Client: What surface of the HopJ type III effector protein does this nanobody cover?

The target sequence: MAQALLEQLKNGQAKFADVMSYIEQHYTHTPTAFQNGAQHNASTENQGSAKVFSFAQLNGLNPEDTLALFAEHYAVVLATPESTDHQNIRQFMQHGWQGIKFEGQALAAK

The starting nanobody: QVQLQESGGGLVQAGGSLRLSCAASGINFGLFTMAWYRQTPGKQRERIAIIDSEGRTDYVDSVKGRFTISRDDAKNTMYLQMNSLIPEDTAVYYCNLEINFGGMNLDFWGRGTQVTVSS

Computed backbone of the complex, before any changes:
Amino acid sequence: MAQALLEQLKNGQAKFADVMSYIEQHYTHTPTAFQNGAQHNASTENQGSAKVFSFAQLNGLNPEDTLALFAEHYAVVLATPESTDHQNIRQFMQHGWQGIKFEGQALAAK
Amino acid sequence: QVQLQESGGGLVQAGGSLRLSCAASGINFGLFTMAWYRQTPGKQRERIAIIDSEGRTDYVDSVKGRFTISRDDAKNTMYLQMNSLIPEDTAVYYCNLEINFGGMNLDFWGRGTQVTVSS
């Protein structure tokens, strides 16, 4: 199921909103703080990223597939290597899973 | 800023061995597919070894059994162990990080390191 969405993302045929809708259909989200490399995310910040990283961990996705879940935002990061926006994507590209620490459980399966 | 830097090249006698290293900054090598290429003057660069994010490897026939690609994620460094070298292995060796996403193809390259195998 997630594999078809990943193929569409990699081909540029799906958007971040599609990823968010998919996660929200299958999981209950609890706003959760997390560290990602140098980026600290309070429970009121960057919860789209919390959903992506938690979903990827729960489903055993490799790092490349995890980055693909950011969809057009990942494409922006790839096109703008000198920029400082989208820090959760850039930090994950530098540190991978070793830089991710959640303060609680962001997603629970429905 | 992604930067790749090769080292370990040099002059070696036929039958000898070299180990090339590729150090990265600005990106975690373990997340992506990495490769070694080589180029002789007047020819196109040839991809000779590849390692993916899951550690799976592949090689062109001319180096199979003699060359081994590997990665040390803790050091953010890729290696190429070259054994049983022959003069035909003389080339500039390049490390490469390739990203393909959403119809976008990005290649990052090192500056290359010369390997010269004398007969």

Consultant: The site is mostly helical with adjoining loops, and mixes nonpolar, polar and charged residues, although the starting nanobody has no reliable placement there. Every structure and binding effect here is computed, not measured. Numbering runs sequentially along each chain, without an antibody scheme, and each mutant is compared with the parent, the best design so far.

Client: What does L to V at position 106, in CDR3, do?

Consultant: It is predicted to improve binding, and this mutant becomes the parent. The nanobody now settles into a defined pose, with V106 against target L78, a natural nonpolar pairing.

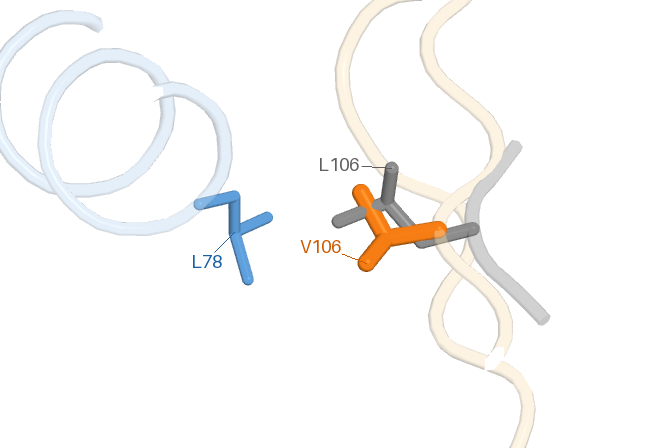
L to V at position 106 near target L78, with the old side chain gray, the new one orange and target residues blue. Throughout, dashed lines are the polar contacts of just the one model drawn; only those that persist from model to model count as bonds in the text.

Client: And V to M at position 106?

Consultant: Predicted binding is impaired, so V stays. The pose that placed it against target L78 becomes uncertain. Since L also leaves the pose unresolved, a short, branched side chain may fit best here.

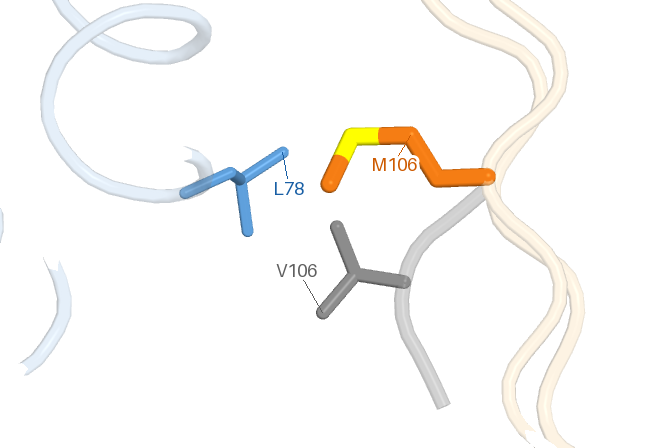
V to M at position 106, with target L78.

Client: What about F to I at position 32, E to K at position 54 and G to D at position 103 together?

Consultant: The combination is predicted to impair binding and is dropped. In CDR1, I32 loses the packing F32 has with target L67 and M93. In CDR2, K54 grazes target N62, as E54 does, and also D65, while D103 in CDR3 loses a faint touch on target K10. Binder S53 gains a hydrogen bond to target E64, but binder F101 leaves target L78. No single change can be blamed.

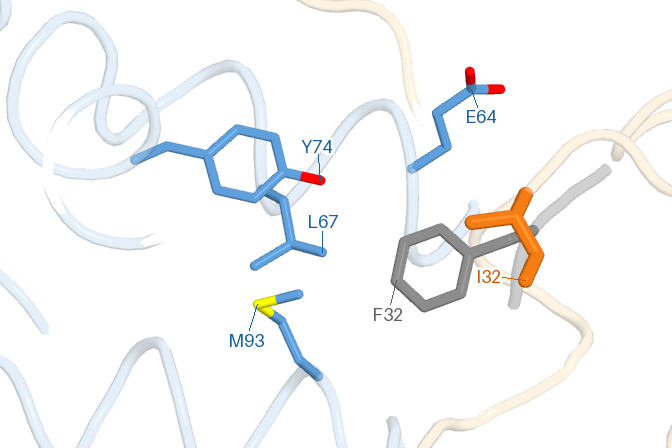
F to I at position 32, with target E64, L67, Y74 and M93.

Client: How does I to W at position 99 fare?

Consultant: It is predicted to impair binding severely. The parent's I99, in CDR3, rests against target L78, whereas the mutant has no dependable pose. The bulky indole probably cannot fit, and I is retained.

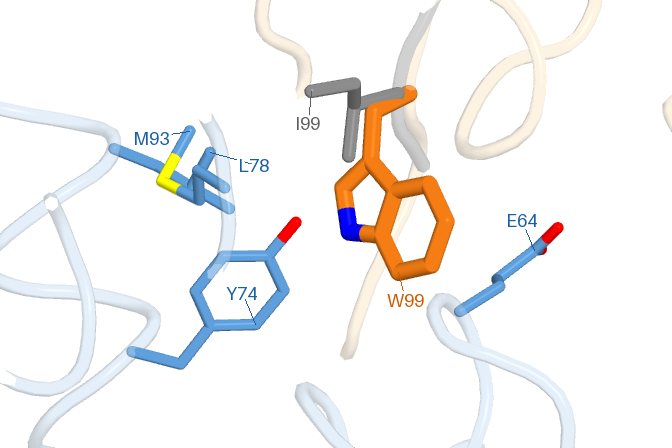
I to W at position 99, with target E64, Y74, L78 and M93.

Client: And F to S at position 29?

Consultant: Predicted binding is essentially unchanged, and the parent stands. Neither side chain at this CDR1 position holds a lasting contact with the target.

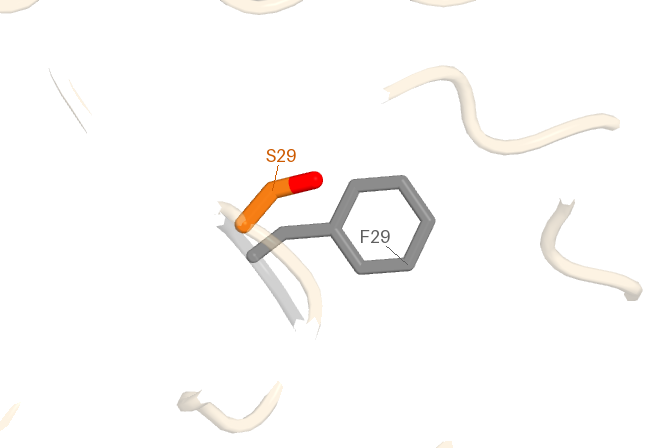
F to S at position 29, with no target residue close enough to draw.

Client: What happens with L to F at position 31?

Consultant: The prediction is improved binding, making this the parent. In CDR1, L31 lies against target P63, M93 and G96; F31 keeps these and adds H95, perhaps because a flat ring covers more of the patch. Elsewhere, binder Q1 and F108 reach target E82 and P81 respectively, while binder F32 loses target M93.

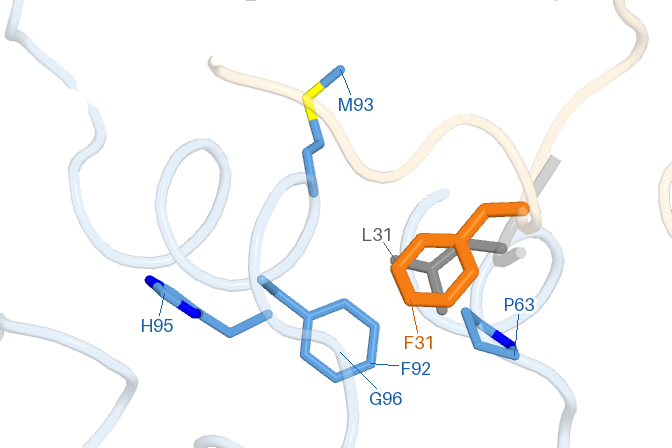
L to F at position 31, with target P63, F92, M93, H95 and G96.

Client: What of G to S at position 103?

Consultant: It makes little difference to predicted binding, so G remains. Its faint touch on target K10 disappears, as does binder F101's packing there, while binder M104 picks up target A79.

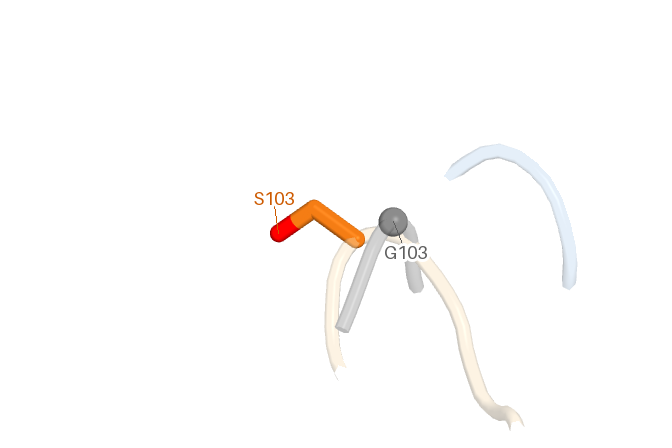
G to S at position 103, with no target residue close enough to draw.

Client: And F to Y at position 31?

Consultant: This is predicted to impair binding, and F is kept. Y31 still meets target P63 and G96 and hydrogen-bonds to the backbone of H95 and G96, but gives up packing on M93 and H95. The new bonds may not repay that loss and the cost of stripping water from a hydroxyl.

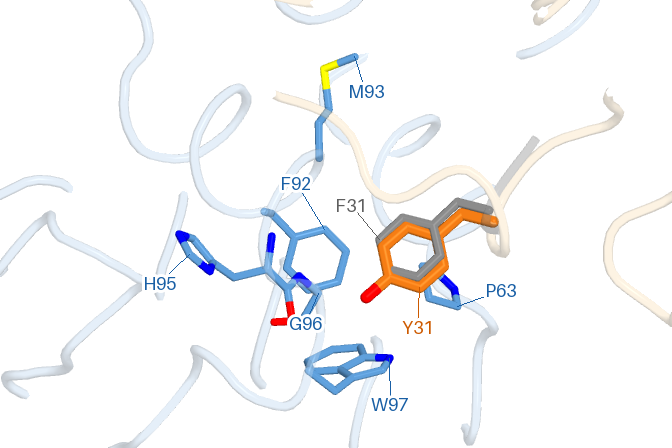
F to Y at position 31, with target P63, F92, M93, H95, G96 and W97.

Client: What about F to R at position 31?

Consultant: Binding is predicted to be heavily impaired, so F stays. Its contacts with target P63, M93, H95 and G96 give way to an unresolved pose. A flexible, charged side chain seems ill suited to this largely nonpolar patch.

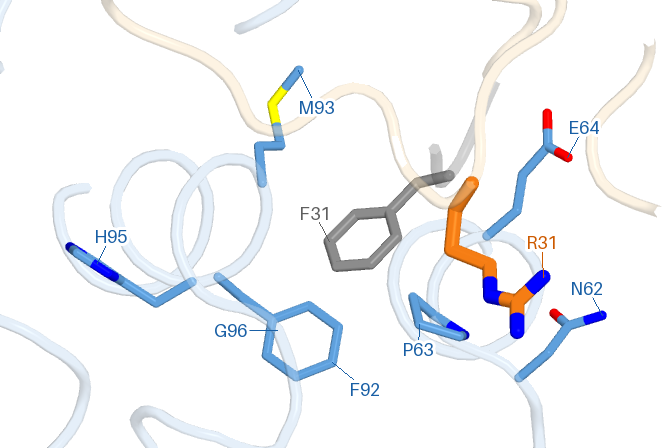
F to R at position 31, laid onto the parent's pose, with target N62, P63, E64, F92, M93, H95 and G96.

Client: How about N to V at position 28?

Consultant: This CDR1 change is predicted to improve binding and is carried forward. V28 preserves the main-chain hydrogen bond to target M93 and adds packing against H95, plausibly helped by its nonpolar side chain. Binder F31 shifts from target M93 to F92, and binder M104 gains target A79, while binder Q1 and F32 lose target E82 and E64 respectively.

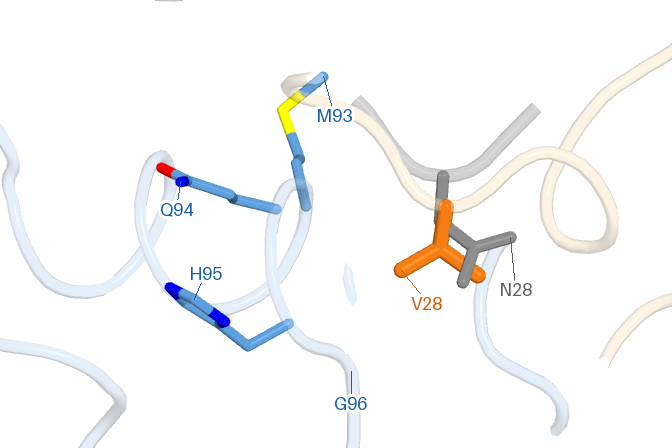
N to V at position 28, with target M93, Q94, H95 and G96.

Client: And F to L at position 31 in this parent?

Consultant: A large impairment of binding is predicted, and F is retained. F31 spans target P63, F92 and G96, whereas L31 meets P63 and M93. Nonpolar character without the ring appears insufficient.

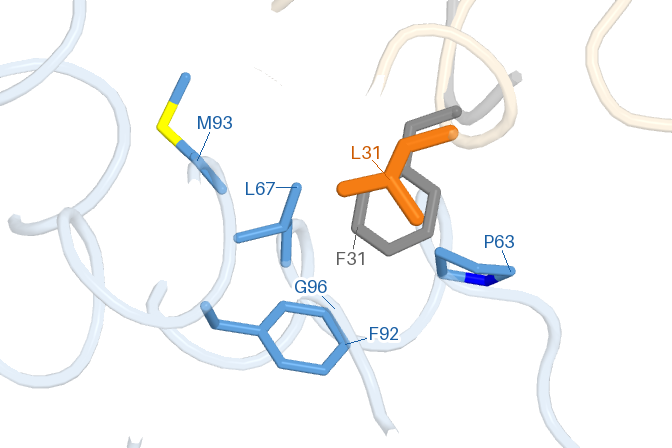
F to L at position 31, with target P63, L67, F92, M93 and G96.

Client: What does D to Q at position 107 do?

Consultant: It is predicted to improve binding, giving a new parent. The change removes a negative charge from CDR3, but neither residue steadily touches the target, so contacts do not explain the gain.

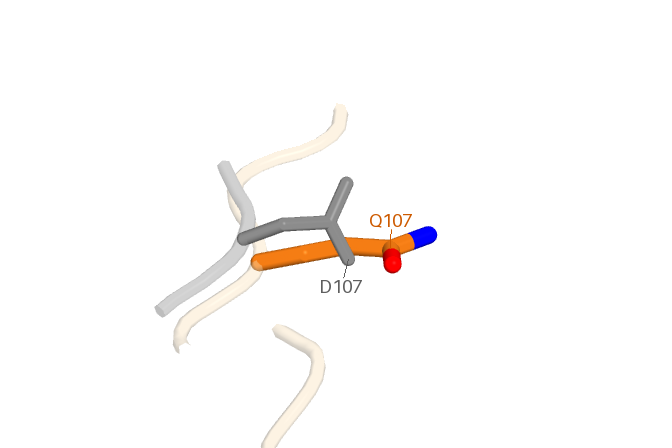
D to Q at position 107, with no target residue close enough to draw.

Client: What about V to N at position 28, M to V at position 104 and N to K at position 105?

Consultant: Together they are predicted to impair binding sharply, and none is kept. N28 retains the main-chain bond to target M93 but loses H95. In CDR3, V104 loses M104's packing along target A75, L78 and A79, and position 105 stays out of contact. Binder F31 trades target F92 for M93, and binder F101 leaves target L78. Lost packing is a plausible cause, but this mutant cannot apportion it.

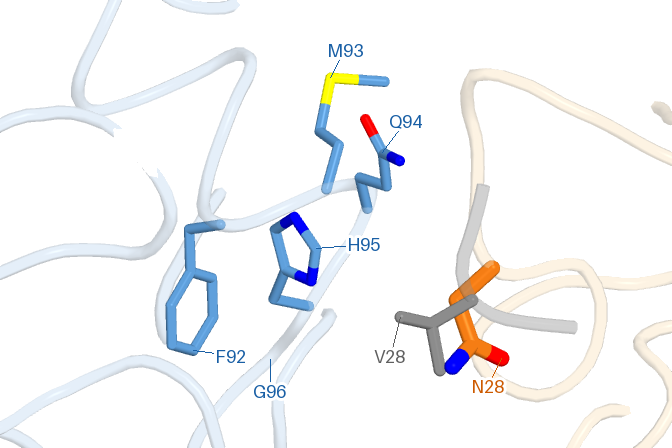
V to N at position 28, with target F92, M93, Q94, H95 and G96.

Client: And F to G at position 32?

Consultant: Predicted binding is greatly impaired, so the parent holds. F32 sits against target L67 and M93, while G32 merely brushes E64. Binder F31 moves onto L67 and M93 and lets go of target G96, apparently a poor substitute for the missing ring.

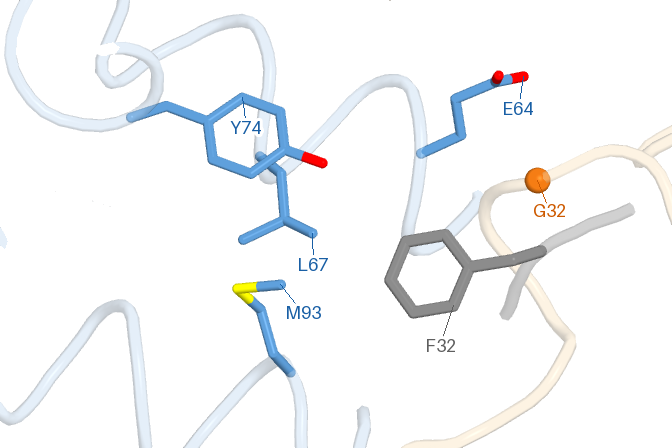
F to G at position 32, with target E64, L67, Y74 and M93.

Client: How does M to V at position 104 fare alone?

Consultant: Binding is predicted to stay about level, and M remains. V104 keeps target L78 and A79 but loses A75. Binder V106 takes up target L78 as binder F101 leaves it, and binder G102 loses its main-chain bond to target K10. This change alone therefore does not account for the earlier combined loss.

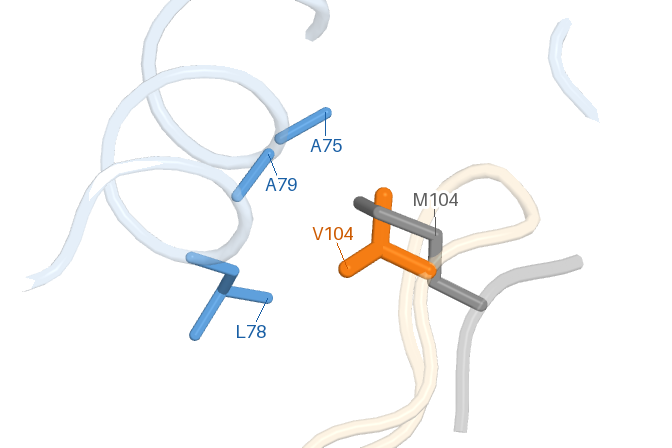
M to V at position 104, with target A75, L78 and A79.

Client: What about F to L at position 31, now with binder Q107 present?

Consultant: Again it is predicted to impair binding severely, and F stays. L31 keeps target P63 but exchanges F92 and G96 for M93, reinforcing the case for the ring.

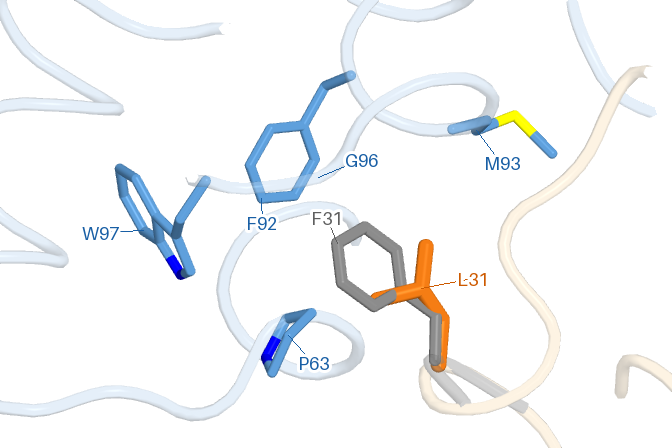
F to L at position 31, with target P63, F92, M93, G96 and W97.

Client: And G to S at position 30, D to N at position 58 and G to R at position 102?

Consultant: This mutant is predicted to improve binding and becomes the parent. Positions 30 in CDR1 and 58 in CDR2 make no stable target contact before or after. In CDR3, G102's main-chain bond to target K10 gives way to R102 hydrogen-bonding to the backbone of target L9 and A14 and lying against G12 and A71. Binder F101 loses target L9. Arginine's reach and hydrogen-bond donors suit exposed backbone, though its contribution is not isolated.

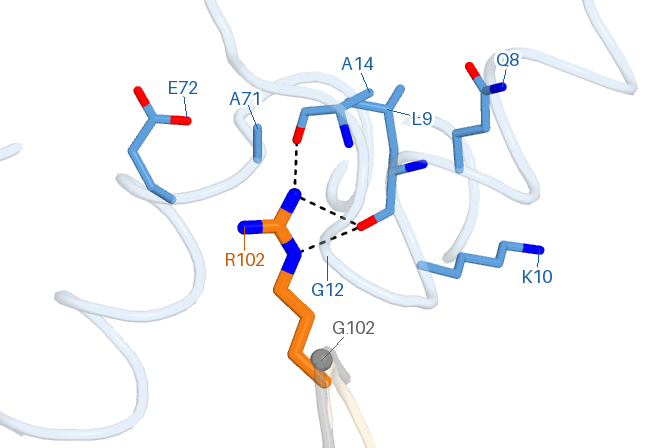
G to R at position 102, with target Q8, L9, K10, G12, A14, A71 and E72.

Client: Which design is best overall?

Consultant: That last mutant, with a confidently modelled interface and far better predicted binding than the start. It carries V28, S30, F31, N58, R102, V106 and Q107.

Its sequence: QVQLQESGGGLVQAGGSLRLSCAASGIVFSFFTMAWYRQTPGKQRERIAIIDSEGRTNYVDSVKGRFTISRDDAKNTMYLQMNSLIPEDTAVYYCNLEINFRGMNVQFWGRGTQVTVSS

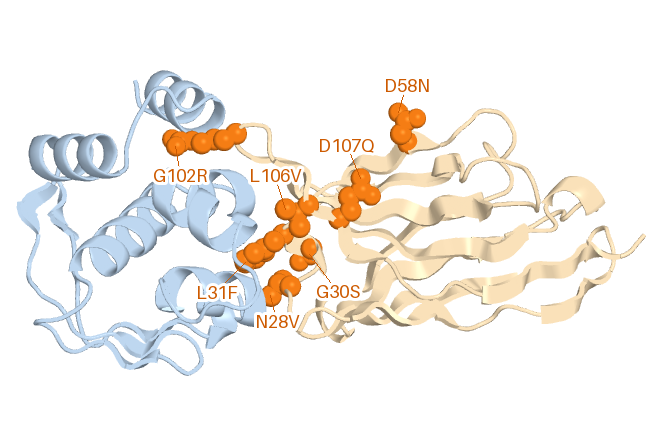
The final complex, with the target pale blue, the binder pale orange and side chains that differ from the start as orange spheres.

Client: So what does this target want from a binder?

Consultant: The predictions favor nonpolar packing in two areas. In CDR1, V28 meets target H95 and bonds to the M93 backbone, F31 covers target P63, F92 and G96, and F32 covers L67 and M93. In CDR3, I99 meets target L78, M or V at 104 covers L78 and A79, and F101, never varied, spans target K10, A68, A71, Y74, A75 and L78. Hydrogen bonds complete the interface, from binder S53 and E54 to target E64 and N62, and from binder R102 to the target backbone.

They also favor V at 106 and Q at 107, though neither holds a steady contact in the final model. They argue against L, Y or R at 31, G at 32, bulky W at 99 and the longer L or M at 106.